# Editing a minibinder against a bacterial HTH-type transcriptional regulator

The target was a bacterial HTH-type transcriptional regulator.

Target sequence: MTPSIKQEFIQDFGEAYQLFGLPKLMGRIVGLMLYVKEPVSLDEITNQLNVSKGPVSQIIRRLRDHNLIKRIWVPGDRKDYYQPEAEIFGNAFRNHVGLMKRNLELAQKYQKELKTNSSTENAEFKERIGEMYQFYKLMLEYFDKFLLDWQQKKS

Starting binder: SVTFADVMRVFKEFQQGGALSTEGTERLLSRSEEMEEELKDSDFEFLKFLVEFFIRFFRKVLERRQ

Predicted starting complex, target first:
């Protein structure tokens, strides 16, 4: 039996999140929320993904803390509902850019150490660190431009 | 067809320095151009925009190395 388009979309997001060291379930929850058009409750998530409530609740808190999803109040209903932020992809990308800044800081640190500690015969190492710094500097400039262009395209 | 994970796999390799060499940049550019063609009819606008960004960036890297 071939998986439904919905199941393939959910699985695809789970796989993508695992690539970046994030929980597979987190990606599956995001995929589910993007696929369905309506806000979903914790119960709906657990039922549709066939998972227990504890892990789902913990992941929902993480997604809210990172501004990827928001809670929706439904009058007359005691359940909490959730849906993606309008800027979920921009917010996720911005959160991820912080990780890349660590690589630039590391390159700067080693460049300073080579200048300060003198020395020596490690010319190839100095060249590689310089190339690393220039690459990540260019990359971060382009990531900032990407975020601006994406924000303008959505408005 | 190209999936969200396929594009993210290129993104991860890019972040890990896969484009530090000329050969790596050329390979990632070629893959990105293939993905752009396969995504042209996709409704997933973020992926299309991201792949176009990869292409612009990798071309800029190759330009600077000349």
């Amino acid at each position: 039996m071939t998986p439904s388009i919905k199941q393939e979309f959910i699985q695809d997001f789970g796989e993508a999140y695992q690539l970046f060291g994030l929980p597979k379930l987190m990606g599956r929850i995001v995929g589910l929320m993007l696929y369905v058009k309506e806000p979903v409750s914790l119960d709906e998530i657990t039922n549709q993904l066939n998972v227990s409530k504890g892990p789902v609740s913990q992941i929902i808190r993480r997604l809210r803390d990172h501004n990827l999803i928001k809670r929706i109040w439904v009058p007359g209903d005691r359940k909490d509902y959730y849906q993606p932020e309008a800027e979920i992809f921009g917010n996720a990308f911005r959160n991820h850019v912080g990780l890349m800044k660590r690589n630039l800081e590391l390159a700067q640190k080693y460049q300073k150490e080579l200048k300060t500690n003198s020395s020596t015969e490690n010319a190839e190492f100095k060249e590689r660190i310089g190339e690393m710094y220039q690459f990540y500097k260019l990359m971060l400039e382009y990531f900032d431009k990407f975020l601006l262009d994406w924000q303008q395209k959505k408005s | 067809s190209v999936t969200f994970a396929d594009v993210m796999r290129v993104f991860k390799e890019f972040q890990q320095g896969g484009a530090l060499s000329t050969e790596g940049t050329e390979r990632l550019l070629s893959r990105s151009e293939e993905m752009e063609e396969e995504l042209k009819d996709s409704d997933f606008e973020f992926l299309k925009f991201l792949v176009e960004f990869f292409i612009r960036f990798f071309r800029k890297v190759l330009e600077r190395r000349q």

All structures and binding outcomes described here were computed, and none was measured.

## Trial 1: K60L

Binder Lys60, in helix 3, rested against target Tyr142. The model's output for K60L was essentially unaltered binding. Leu60 kept that contact and also reached target Leu138. Lysine's long carbon chain may already have supplied the useful packing here. The starting design remained the parent sequence.

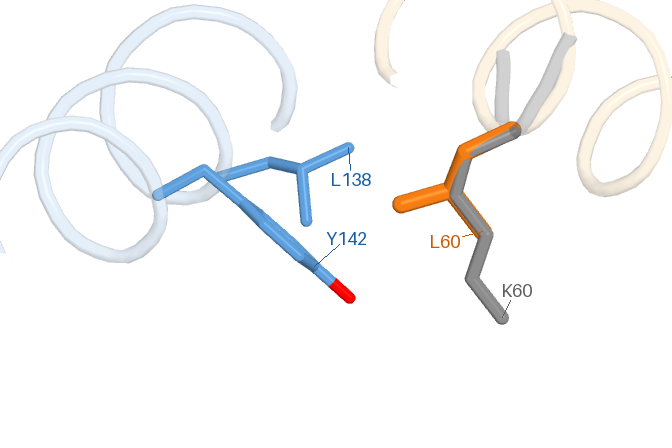
K60L beside target Leu138 and Tyr142, with the old side chain in gray, the new one in orange and target residues in blue. Here and below, any dashes link polar atoms that lie close in one sampled model; the text follows the consensus of the predictions, so the two can differ.

## Trial 2: F53I

Binder Phe53, also in helix 3, sat among target Tyr142, Phe143 and Phe146. Against the parent sequence, F53I was predicted to make a far poorer binder. No reliable bound structure emerged, so there were no new contacts to inspect. Isoleucine is shorter and branches next to the backbone, which may have fitted this aromatic patch badly. The edit was dropped.

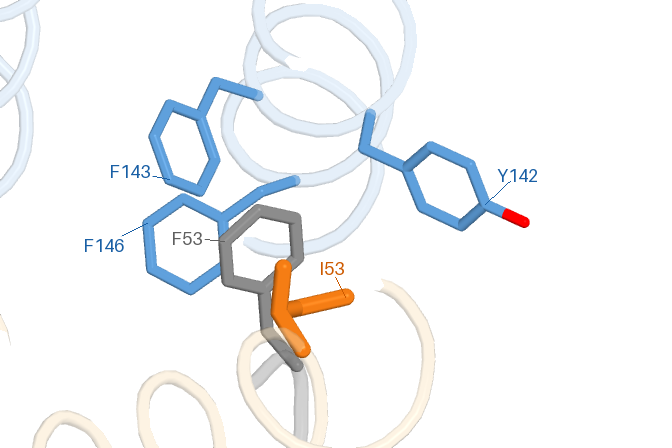
F53I with target Tyr142, Phe143 and Phe146.

## Trial 3: L20M

Binder Leu20, in the loop after helix 1, touched target Phe135. With L20M, the complex was expected to be more stable. Met20 retained that contact and extended to target Glu131 and Met132, suggesting that a longer, flexible side chain covered surface that leucine could not reach. This variant became the parent sequence.

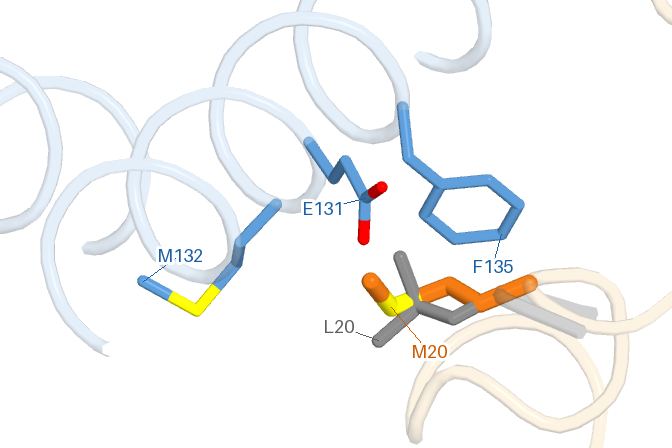
L20M with target Glu131, Met132 and Phe135.

## Trial 4: F49L

Binder Phe49, in helix 3, lay against target Phe146, Asp149, Trp150 and Lys153. Versus the parent sequence, F49L was predicted to bind about equally well. Leu49 reached the same residues, so the ring appeared dispensable.

Nearby, binder Phe53 traded target Tyr142 and Phe143 for Lys145 and Asp149. Binder Arg56 picked up target Tyr142, while binder Phe14 lost target Phe135. The parent sequence stayed as it was.

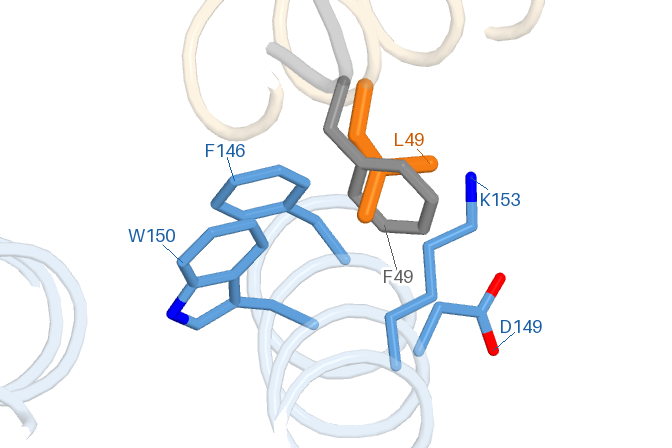
F49L with target Phe146, Asp149, Trp150 and Lys153.

## Trial 5: F11L and F53M

Binder Phe11, in helix 1, contacted target Phe20, Phe93, His96 and Phe143, while binder Phe53 contacted target Tyr142, Phe143 and Phe146. Introducing F11L and F53M together gave tighter predicted binding.

Leu11 gave up target His96 and Met53 gave up target Tyr142, but both kept their phenylalanine partners. Binder Leu50 gained target Phe93, and binder Phe14 lost target Phe135. Less bulky hydrophobic side chains may have let the helices settle better among the target's rings, although neither edit was tested alone. Both were carried into the parent sequence.

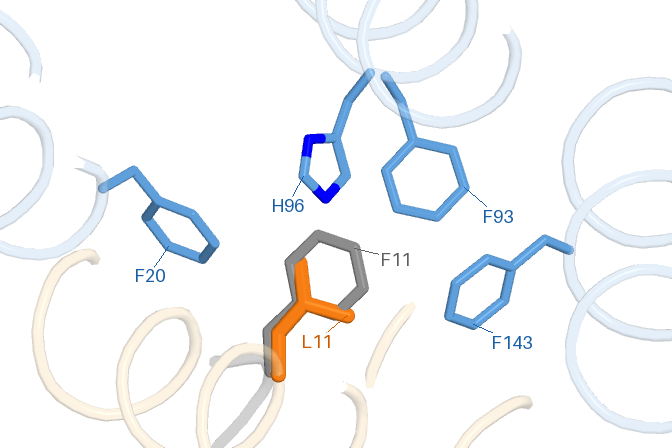
F11L with target Phe20, Phe93, His96 and Phe143.

## Trial 6: A19F, L50I and F57W

The binder's loop residue Ala19 touched target Phe135. In binder helix 3, Leu50 met target Phe93 and Phe146, and Phe57 met target Phe135, Leu138, Met139 and Tyr142. The computed affinity of the A19F, L50I and F57W variant came out far behind that of the parent sequence.

The binder could not be placed on the target with confidence. Larger rings at positions 19 and 57 could have crowded the area around target Phe135, or isoleucine's branching could have disturbed position 50. These effects could not be separated, and none of the edits was kept.

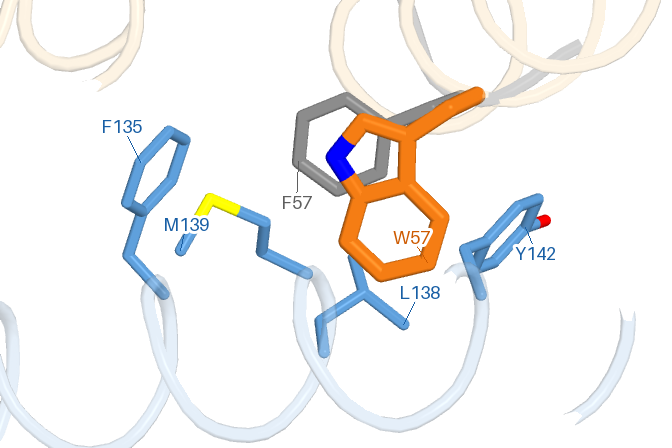
F57W, with the variant overlaid on the earlier design's pose, beside target Phe135, Leu138, Met139 and Tyr142.

## Trial 7: A19M and F44N

Binder Ala19 lay against target Phe135, and binder Phe44, in the loop before helix 3, against target Phe13 and Phe89. For A19M with F44N, the model returned severely impaired binding.

Met19 still touched target Phe135, but Asn44 made no lasting contact. The hydrogen bond from binder Thr3 to target Asp12 also disappeared, as did the packing of binder Leu11 and Gln15 against target Phe93 and His96, respectively. A small polar amide was plausibly a poor substitute for a ring among phenylalanines, though added bulk at position 19 may also have mattered. Both edits were discarded.

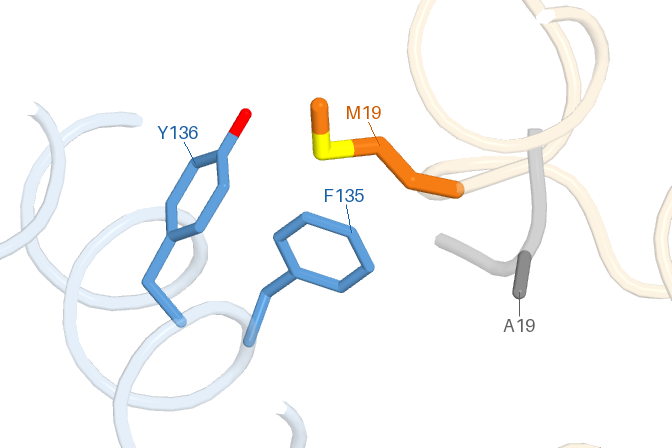
A19M with target Phe135 and Tyr136.

## Trial 8: A19L and L50V

Binder Ala19 bordered target Phe135, while binder Leu50 bridged target Phe93 and Phe146. Against the parent sequence, A19L with L50V was predicted to leave a much poorer binder.

Leu19 touched target Glu131 instead of Phe135, and Val50 reached only target Phe146. Target Phe93 gained binder Met53 but lost binder Leu11. Binder Arg9 and Met20 also lost target Leu19 and Met132, respectively. Valine may have been too short, leucine may have displaced the loop, or both. The parent sequence was retained.

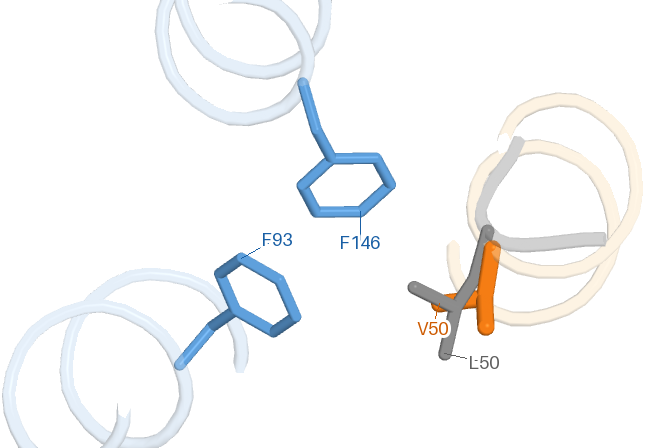
L50V with target Phe93 and Phe146.

## Trial 9: M8F and F46Y

Binder Met8, in helix 1, nestled against target Ala16 and Phe20. Binder Phe46, in helix 3, was surrounded by target Phe89, Phe93, Phe146 and Trp150. With M8F and F46Y, the complex was expected to be far less stable.

The model found no convincing bound arrangement. A rigid ring might not have fitted where methionine could bend, and the tyrosine added a hydroxyl to a nonpolar site, but this trial alone could not distinguish those explanations. Neither edit went forward.

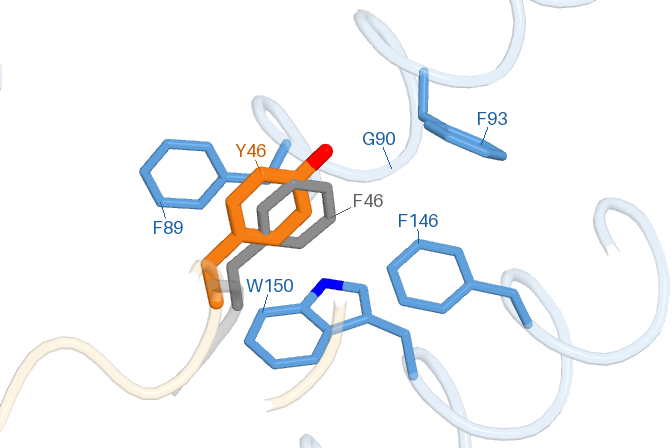
F46Y with target Phe89, Gly90, Phe93, Phe146 and Trp150.

## Trial 10: F46Y

Here binder Phe46, in the same cluster of target rings, was changed alone. The predicted affinity of the F46Y variant came out about even with the parent sequence. Tyr46 kept target Phe89, Phe146 and Trp150 but lost Phe93, while binder Leu11 gained target His96. Since the hydroxyl was tolerated, the previous loss probably came from M8F, alone or in combination with it. F46Y was not adopted.

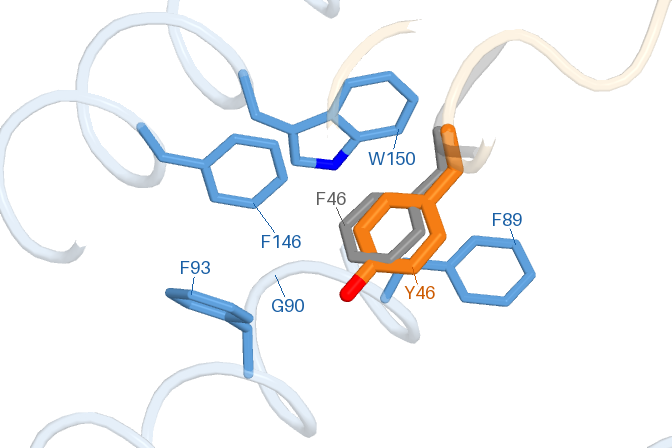
F46Y beside target Phe89, Gly90, Phe93, Phe146 and Trp150.

## Trial 11: F44S and L50M

Binder Phe44 leaned on target Phe13 and Phe89, and binder Leu50 on target Phe93 and Phe146. The modelled result for F44S with L50M was greatly impaired binding, without a dependable structure of the complex. As in trial 7, a small polar residue at position 44 may have sacrificed useful hydrophobic packing, but the accompanying edit could also have contributed. The pair was dropped.

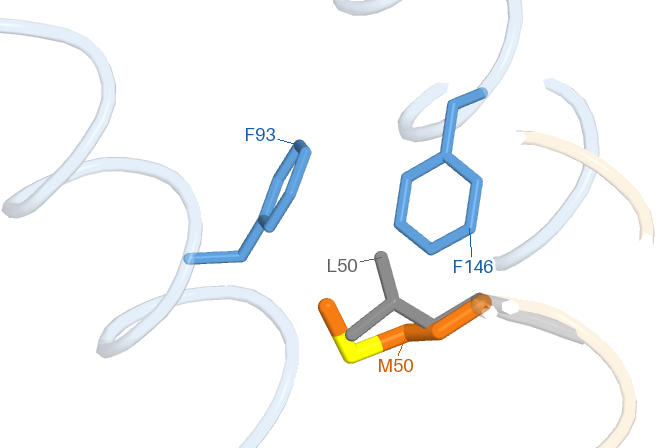
L50M with target Phe93 and Phe146.

## Trial 12: R9E

Binder Arg9, in helix 1, touched target Leu19. Versus the parent sequence, R9E was predicted to bind far worse, and the binder's position became uncertain. The old contact did not explain so large an effect. Charge reversal near a target helix carrying Asp12 and Glu15 was one possible cause, though Arg9 had shown no salt bridge to either. Arginine stayed.

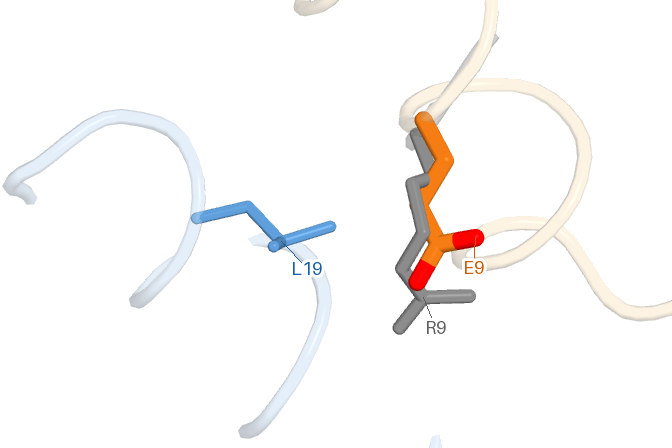
R9E, with the variant overlaid on the earlier design's pose, beside target Leu19.

## Trial 13: M53I

Binder Met53 lay against target Phe143 and Phe146. Introducing M53I produced looser predicted binding. Ile53 kept target Phe146 but exchanged Phe143 for Tyr142, and binder Leu11 lost target Phe93. Isoleucine had now fared worse than both phenylalanine and methionine here, suggesting that reach and shape mattered more than aromaticity. The parent sequence kept Met53.

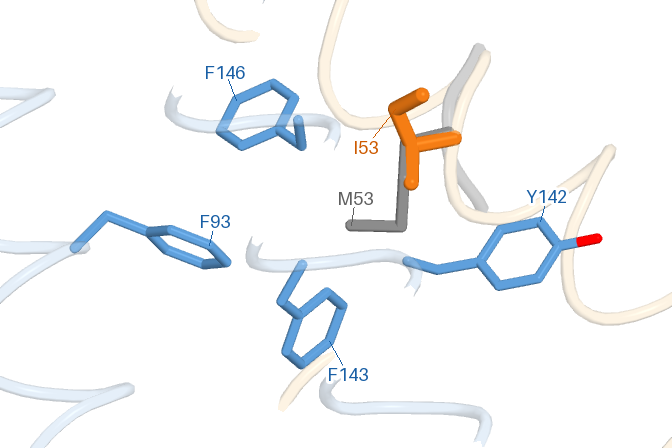
M53I with target Phe93, Tyr142, Phe143 and Phe146.

## Trial 14: K12R, F57Y and R64A

Binder Lys12, in helix 1, touched target Leu19 and Phe20 and hydrogen-bonded to the Leu19 backbone. In binder helix 3, Phe57 contacted target Phe135, Leu138, Met139 and Tyr142, and Arg64 touched target Leu138. With K12R, F57Y and R64A, the complex was computed to be much less stable.

Arg12 preserved the hydrogen bond and the target Phe20 contact but no longer packed against target Leu19. Tyr57 lost target Phe135 and Met139, and Ala64 had no consistent partner. Binder Arg9 and Met20 lost target Leu19 and Met132, respectively. The tyrosine hydroxyl may have suited that nonpolar patch poorly, but its effect was not isolated. All three edits were discarded.

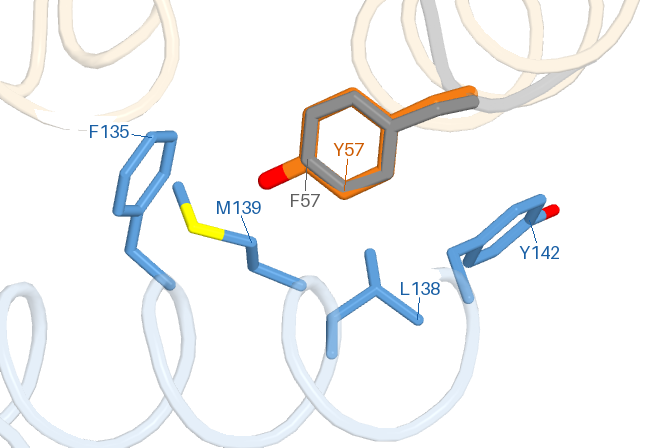
F57Y with target Phe135, Leu138, Met139 and Tyr142.

## Trial 15: L11P

Binder Leu11 sat among target Phe20, Phe93 and Phe143. The modelled affinity of the L11P variant fell far behind that of the parent sequence. Pro11 reached only target Phe20, and binder Gln15 lost both its hydrogen bond and its packing with target His96. Proline lacks the backbone NH needed for helical hydrogen bonding, so it probably distorted helix 1 as well as filling less space. Leucine was retained.

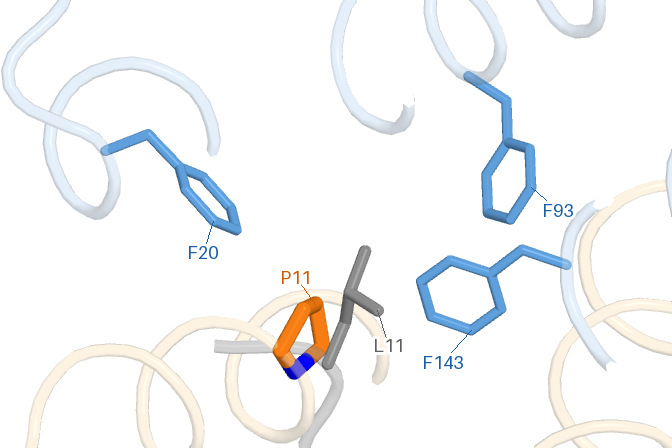
L11P with target Phe20, Phe93 and Phe143.

## Trial 16: K12A, F14M and F49L

In binder helix 1, Lys12 touched target Leu19 and Phe20 and hydrogen-bonded to the Leu19 backbone, while Phe14 met target Met139 and Phe143. Binder Phe49 contacted target Phe146, Asp149, Trp150 and Lys153. The model's output for K12A, F14M and F49L together was improved binding.

Ala12 kept only target Phe20, Met14 kept the old ring's partners, and Leu49 kept all but target Lys153. Binder Arg56 gained target Tyr142, while binder Arg9 and Phe44 lost target Leu19 and Phe13, respectively. These contacts did not readily explain the gain. F49L had been about neutral in an earlier parent sequence, so the helix 1 edits or the combination may have been responsible, perhaps through an easier fit. All three were kept.

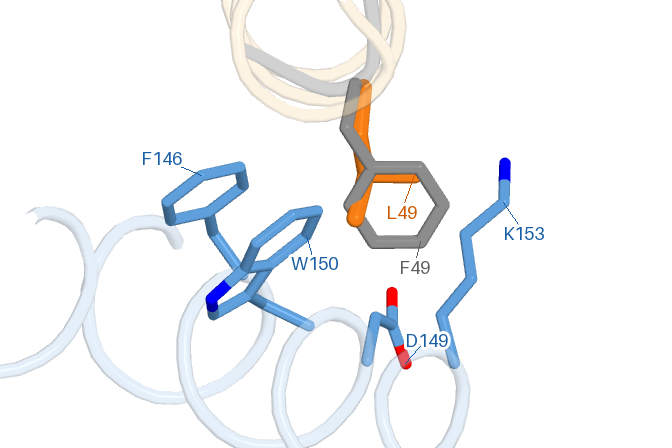
F49L with target Phe146, Asp149, Trp150 and Lys153.

## The final design: F11L, K12A, F14M, L20M, F49L and F53M

The variant from trial 16 was the best overall and was predicted to bind far better than the starting design, with a confidently modelled interface.

Final binder: SVTFADVMRVLAEMQQGGAMSTEGTERLLSRSEEMEEELKDSDFEFLKLLVEMFIRFFRKVLERRQ

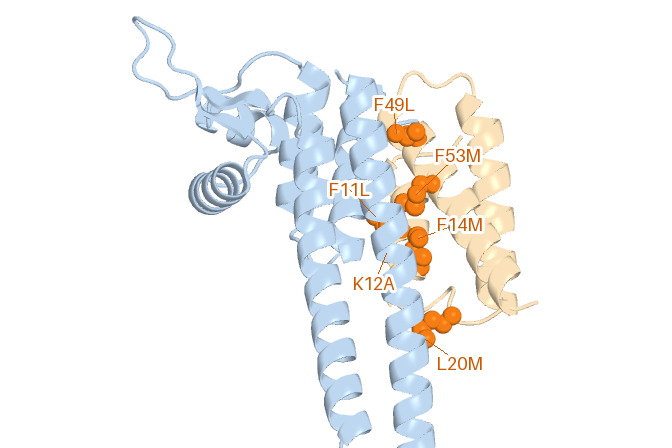
The whole final complex, with the target in pale blue, the binder in pale orange and side chains that differ from the start as orange spheres.

## What this target wants from a binder

The predictions favored hydrophobic side chains on binder helices 1 and 3, fitted against a target surface rich in aromatic rings. Leucine at binder positions 11 and 49 and methionine at 14 and 53 served well in place of phenylalanine, although those gains came only in combinations. Methionine at loop position 20, reaching target Met132 and Phe135, was the only improvement traced to a single edit.

The favored binder also kept flexible Met8, positively charged Arg9, small Ala19, aliphatic Leu50 and aromatic Phe44 and Phe57. Except for Arg9, the case for each rested on grouped edits. Its polar links, never edited directly, included binder Thr3 to target Asp12, binder Gln15 to target His96, and a salt bridge from binder Glu45 to target Lys153. There was latitude for tyrosine at binder position 46 and leucine at 60, and the hydrogen bond from position 12 appeared dispensable.

The predictions most clearly disfavored glutamate at binder position 9, proline at 11 and isoleucine at 53. Less directly, they argued against a ring at 8, bulk at 19, small polar residues at 44, replacing leucine at 50, and tyrosine or tryptophan at 57.